The target is a glutamine amidotransferase from Eubacteriales, possibly a single domain of it.

Target sequence: MKKIIYLYILESMAEWEVGYILQAISMESMLKKQNREFVIKTVGTSKNPIQTIGGLTITPDCLLDEMDEYNMVALLLPGAESWNSEENNQILEKALSYIDNGILVGAICGATLALADLKV

Starting binder sequence: MDLFERLRAAGLSELIALIATGNLQTYIAADPDLTITEELDPDRRRYRFRVVDTAGERRDFVIIERR

Co-folded model of the target and the binder:
Amino acid sequence: MKKIIYLYILESMAEWEVGYILQAISMESMLKKQNREFVIKTVGTSKNPIQTIGGLTITPDCLLDEMDEYNMVALLLPGAESWNSEENNQILEKALSYIDNGILVGAICGATLALADLKV
Amino acid sequence: MDLFERLRAAGLSELIALIATGNLQTYIAADPDLTITEELDPDRRRYRFRVVDTAGERRDFVIIERR
């Protein structure tokens, strides 16, 4: 059974902050040749692609209401210039709920401030 | 001891250690002389990593599980 790490994608995200995370997760499975089975999926607020700071165009794998929360083990919130947009409030509220339910939430740079404003 | 192994020895799960080392490696690759400060609280399942690079730029990474 696959354990899902969700990466929230949003406009002007600093996608390079997650590059080594993606490498670490994918290469451990490959190098160890184990059924160690973390998979990363991207999630967004719309089906429209976003533009990253590094110049990538990313279309999310699913919308927020389509996440497999039963198999989710982590939610990652990357740094981004757009965290102050109201569309991000829903994922931040979900993150607080996930923390209460034992799902790991990781927040990078500006995402830590956005999350702290809701919690502190 | 490398960062992954040190975090594992401190009691962090493999998933947390993978995510934390992956993120920190981003900054280390850009500035190998940076400073990392770690606040590891396994009892509260909260892990904070603060990076200050040689230019003085600060970056935070926080992992939180159940309180």

Every structure and outcome below is a computed forecast of the interface, with no laboratory measurement behind it.

How does F61L, in the binder's third strand, compare with the starting design?

Prediction: Binding is much stronger, and this variant becomes the incumbent. F61 rested on target G106, A107 and I108, whereas leucine only grazes the last two. Some binder helix contacts with target W16 and I21 also disappear. Lost contacts do not explain a gain, but the ring may have crowded the site.

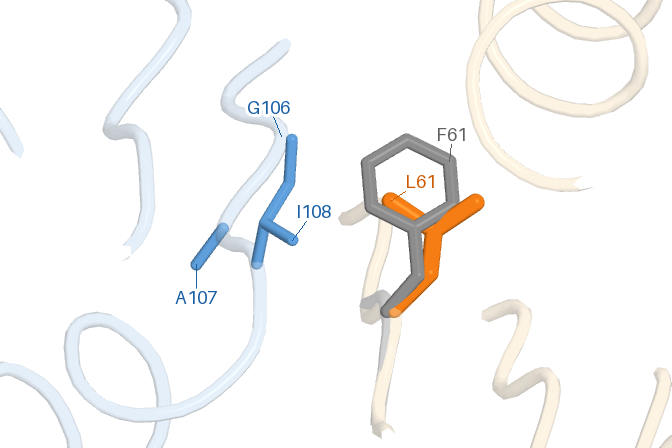
F61L beside target G106, A107 and I108, with the old side chain gray, the new one orange and target residues blue. Only one of the repeated predictions is pictured each time, with dashes for its possible hydrogen bonds; the description keeps to bonds found in a majority of the models.

What does T21L do in the binder's second helix?

Prediction: It is expected to reduce affinity sharply, so the incumbent stays. Neither side chain contacts the target consistently, and nearby binder residues actually gain contacts. The interface does not explain the loss; leucine might disturb the binder's own fold.

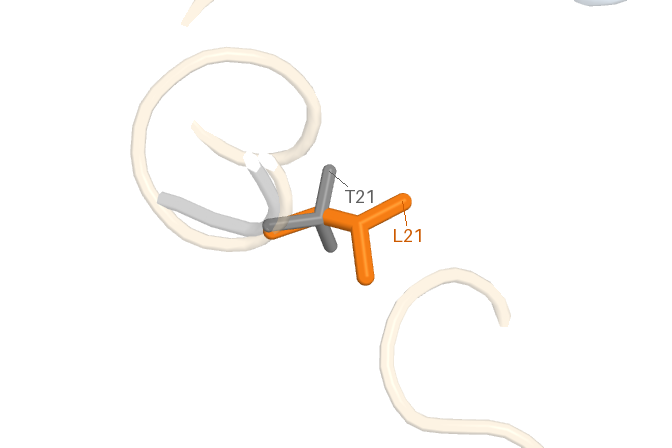
T21L, with no target residue near enough to draw.

What if the helix mutations N23A and T26Q accompany the reversion L61F?

Prediction: Binding is far weaker, and the variant is dropped. A23 trades a hydrogen bond to the target's E17 backbone for packing on I21. Q26 leaves target W16 for E17 and Y20, while F61 returns to G106, A107 and I108. The first variant makes the restored phenylalanine the leading suspect.

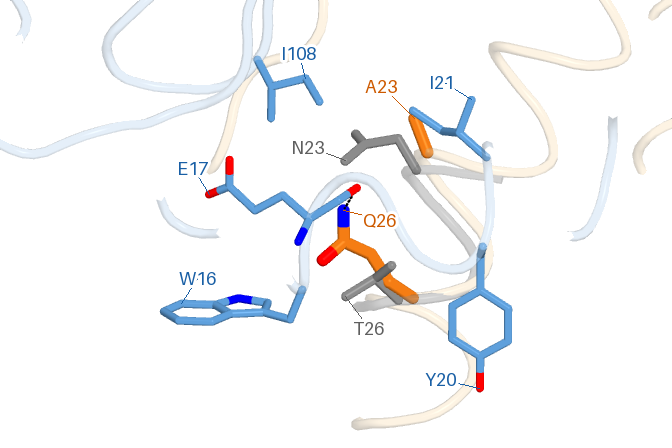
T26Q and N23A near target W16, E17, Y20, I21 and I108.

How does G22A fare in the same helix?

Prediction: Binding is weaker, leaving the incumbent in place. Alanine packs against target Y20 and I21, which glycine only brushed. However, binder L15 loses target I5, and binder T26 loses its hydrogen bond to the W16 backbone. With these neighbors, the added methyl may displace the helix.

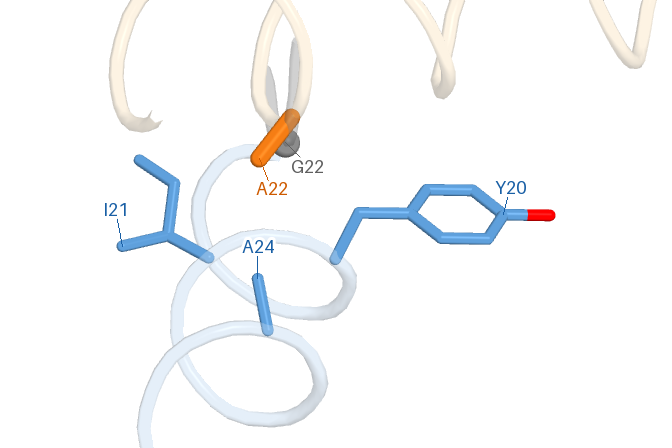
G22A beside target Y20, I21 and A24.

What follows from pairing I16A with N23A, both in that helix?

Prediction: The pair is expected to enhance affinity and is carried forward. A16 retains only a light touch on target L104, and A23 again exchanges the E17 backbone bond for packing on I21. Binder I19 now reaches target I21 and L104, and binder Y27 hydrogen-bonds to E17. Smaller side chains may let the helix settle, though neither mutation is tested alone.

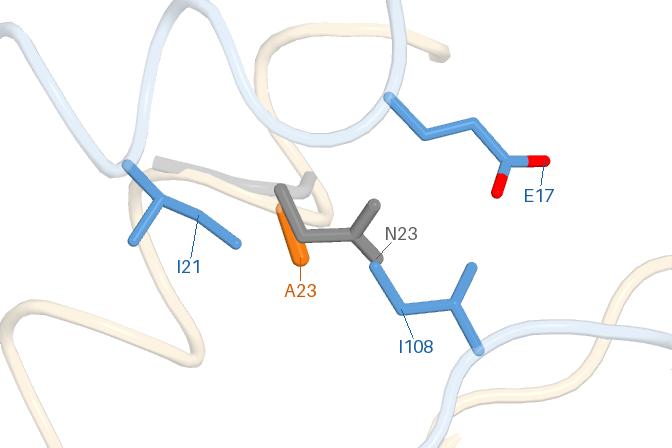
N23A near target E17, I21 and I108.

How do T26Q, L61F and the third-strand mutation E65Q perform together?

Prediction: Binding weakens, so none is kept. Q26 lies against target E17 and Y20 without threonine's bond to the W16 backbone. F61 packs on target A107 and I108, and Q65 touches L104 just as glutamate did. Phenylalanine is again a plausible culprit.

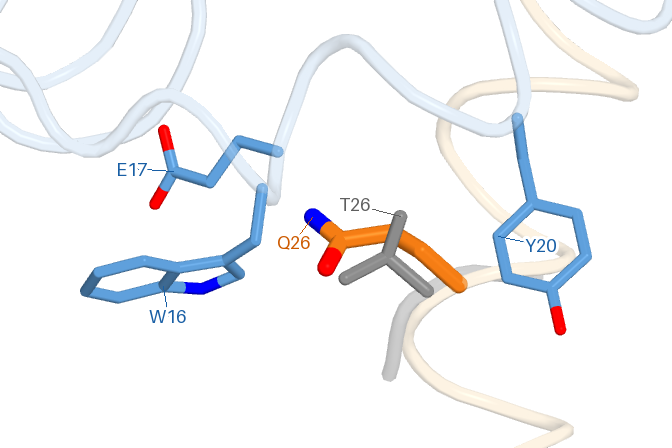
T26Q near target W16, E17 and Y20.

What happens with S13L, in a binder loop, plus L61H?

Prediction: Binding is much weaker, and the incumbent holds. S13 had no consistent target contact, while L61 lightly touched target A107, I108 and T112. The variant cannot be placed reliably, so its contacts are unknown. A polar ring may suit this largely nonpolar site poorly, but S13L could also be responsible.

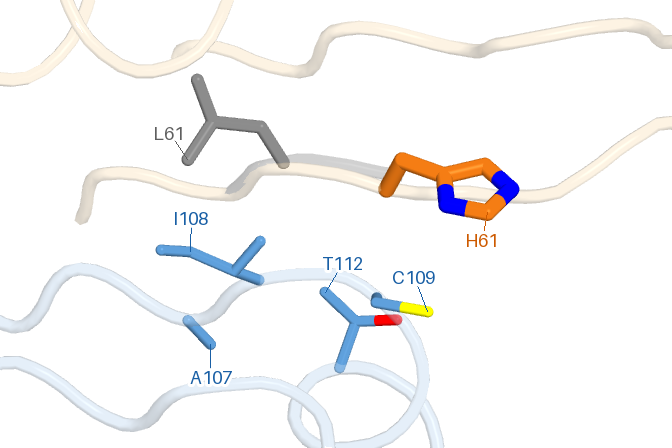
L61H with target A107, I108, C109 and T112.

What is the effect of R48Q, R59E and R66K?

Prediction: Affinity is essentially unchanged, and the incumbent is retained. Binder position 48, in the second strand, has no lasting target contact either way. In the third strand, E59 still touches target C109 but sits near the similarly charged E17. In the following loop, K66 rests on target I99 as arginine did. These positions seem tolerant, unless opposing effects cancel.

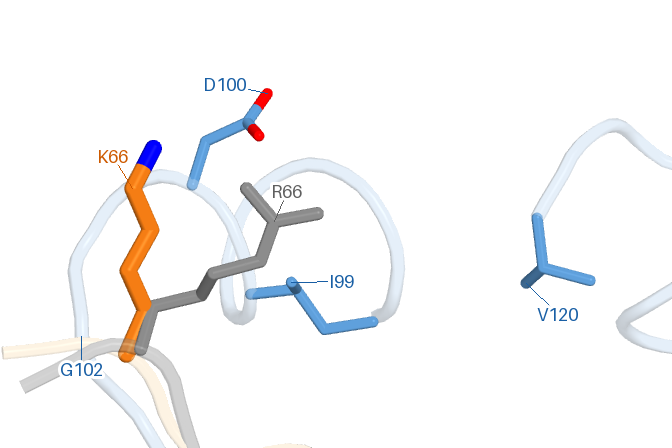
R66K near target I99, D100, G102 and V120.

How do G22A and T26Q behave as a pair?

Prediction: Binding is stronger, giving a new incumbent. A22 packs on target Y20 and I21. Glutamine, longer than threonine, hydrogen-bonds to the backbones of target W16 and Y20, and binder R46 gains a bond to the V120 backbone.

Both mutations appeared in losing variants, but G22A was then alongside I16, N23 and T26, and T26Q always came with F61. Glutamine's reach may accommodate the added methyl, or the earlier alanines may have made room.

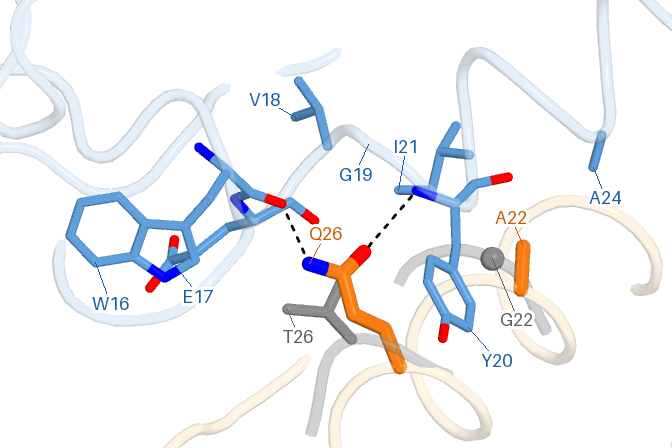
T26Q and G22A beside target W16 through I21 and A24.

What comes of E14N, in the binder's second helix, together with E65V?

Prediction: They are expected to reduce affinity and are discarded. E14 formed salt bridges with target K32 and R36, despite lying near the acidic E28; neutral asparagine makes no lasting contact. V65 keeps glutamate's contact with target L104, so the missing charge pairs are the likelier cause.

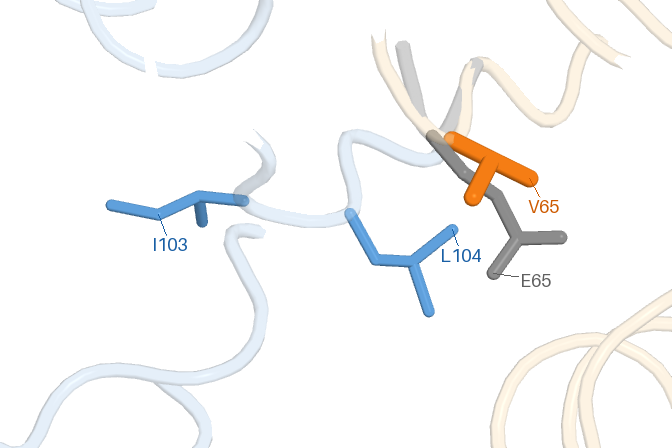
E65V beside target I103 and L104.

How does the helix respond to E14M, L15A and A23S?

Prediction: Binding falls steeply, and the incumbent remains. M14 gives up the salt bridges to lean on target F38. L15 occupied a hydrophobic patch of target I5, F38, V73 and L104, of which alanine reaches only F38. The more polar S23 scarcely meets target I21. Each change could contribute.

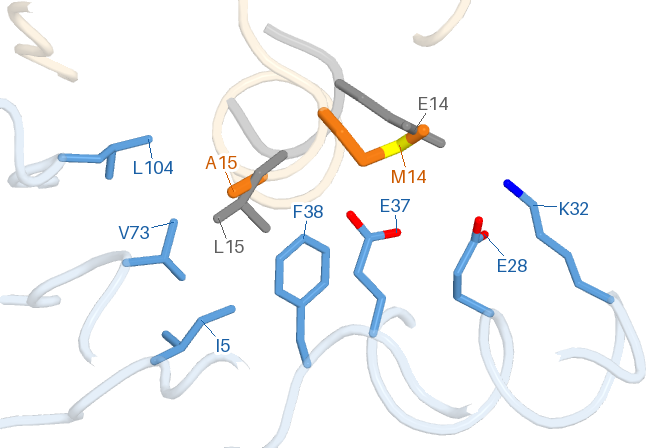
L15A and E14M among target I5, E28, K32, E37, F38, V73 and L104.

What about S13A with the third-strand mutation I64D?

Prediction: A large loss of affinity is expected, so both are left behind. A13 loses only a faint touch on target L104. D64 keeps the backbone hydrogen bond to target V105 and the contact with I99, but loses V120, as does binder R46. Putting a charge against these hydrophobic residues is probably the main cost.

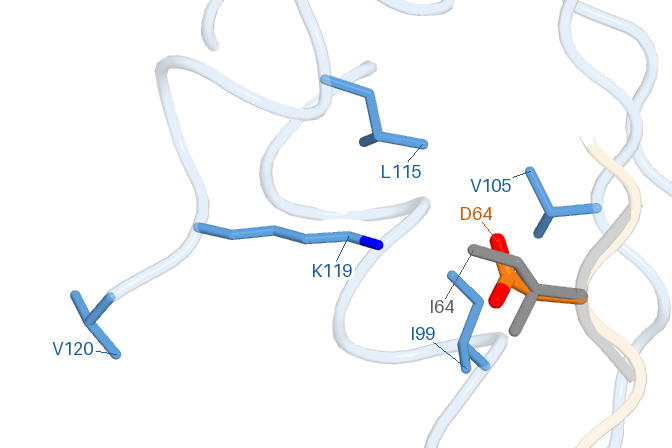
I64D near target I99, V105, L115, K119 and V120.

What does I63H do on its own, in the same strand?

Prediction: Binding is far weaker, and I63 stays. Isoleucine packed on target L104; histidine instead touches T112 and makes a backbone hydrogen bond with A107, suggesting that the strand has slipped. Binder Q26 also loses its bonds to the target backbone. The polar ring seems a poor partner for L104.

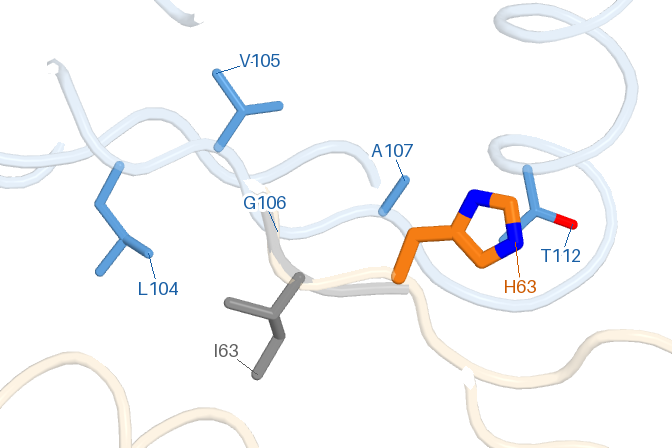
I63H with target L104, V105, G106, A107 and T112.

And how does I63M compare with the incumbent?

Prediction: Binding is about level, so the mutation is not adopted. Methionine preserves the packing on target L104 and extends to G106. Taken with histidine, this suggests that the position needs a nonpolar side chain but allows some freedom of shape.

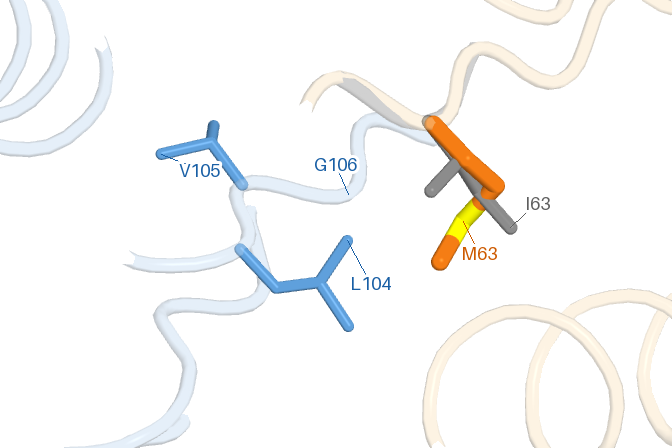
I63M beside target L104, V105 and G106.

What results from L15V and A22L in the helix, plus R46Y in the second strand?

Prediction: Affinity drops heavily, and the incumbent stands. The shorter V15 retains only target F38 from leucine's patch. L22 adds target A24 to its contacts with Y20 and I21, but its bulk may push the helix away. Y46 loses arginine's hydrogen bond to the target's V120 backbone. The blame cannot be assigned to any one mutation.

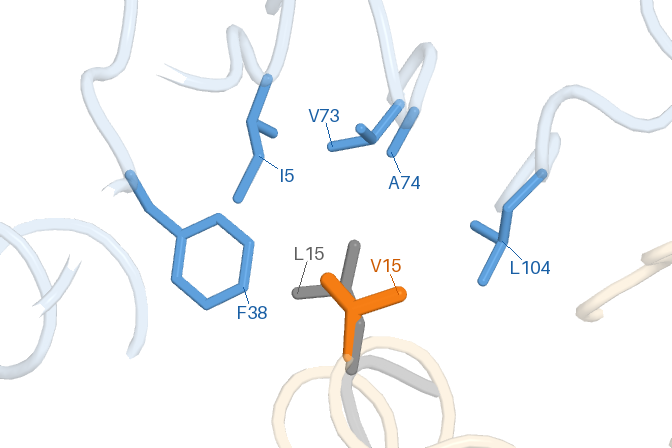
L15V near target I5, F38, V73, A74 and L104.

How do the loop mutations M1S and L12F fare with E57R in the third strand?

Prediction: They are expected to enhance affinity, and the variant becomes the incumbent. None of these positions contacts the target consistently, before or after. Elsewhere, binder L15 trades target V73 for I25, A16 takes over from I19 on target L104, and V62 packs on target A107. These shifts do not clearly explain the gain, which may be indirect.

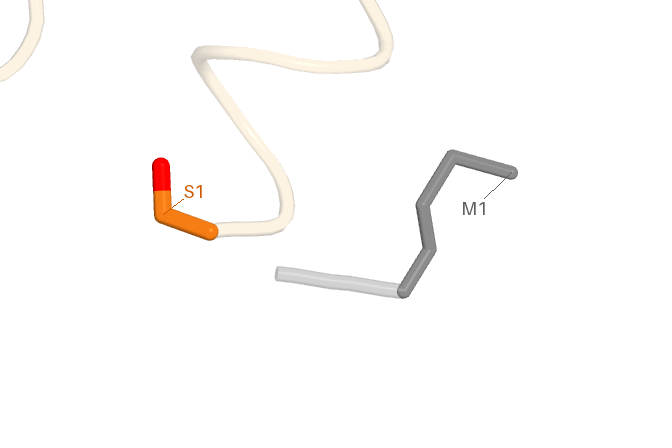
M1S, with the old binder overlaid on the new pose and no target residue near enough to draw.

That last variant is the best overall, carrying M1S, L12F, I16A, G22A, N23A, T26Q, E57R and F61L. Its interface is modelled with confidence, and its predicted binding is much stronger than the starting design's.

Final binder sequence: SDLFERLRAAGFSELAALIATAALQQYIAADPDLTITEELDPDRRRYRFRVVDTAGRRRDLVIIERR

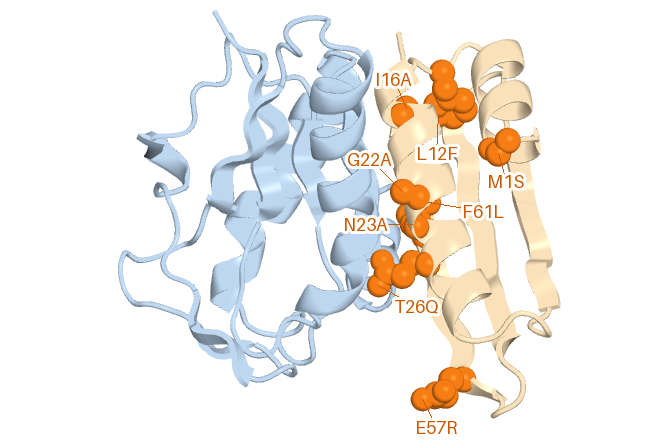
The final complex, with the target pale blue, the binder pale orange and side chains that differ from the start as orange spheres.

The predictions favor a binder that presents a helix and a strand to this target. In the helix, they favor a full-length leucine at 15 against target I5, I25, F38 and L104, with I19 on target I21 and L76. An acidic residue at 14 pairs with target K32. Alanines at 16, 22 and 23 work alongside Q26, which hydrogen-bonds to the target's W16 and Y20 backbone, although the evidence supports these only in combination.

In the strand, binder positions 60, 62 and 64 pair through the backbone with target C109, A107 and V105. The predictions favor leucine at 61, isoleucine or methionine at 63, and a hydrophobic residue at 64 against target I99 and V120, with binder R46 reaching the V120 backbone nearby. They argue against phenylalanine at 61, histidine at 63 and leucine at 21. Less certainly, because other mutations came with them, they disfavor histidine at 61, a charge at 64, bulk at 22, a shorter side chain at 15 and loss of the charge at 14.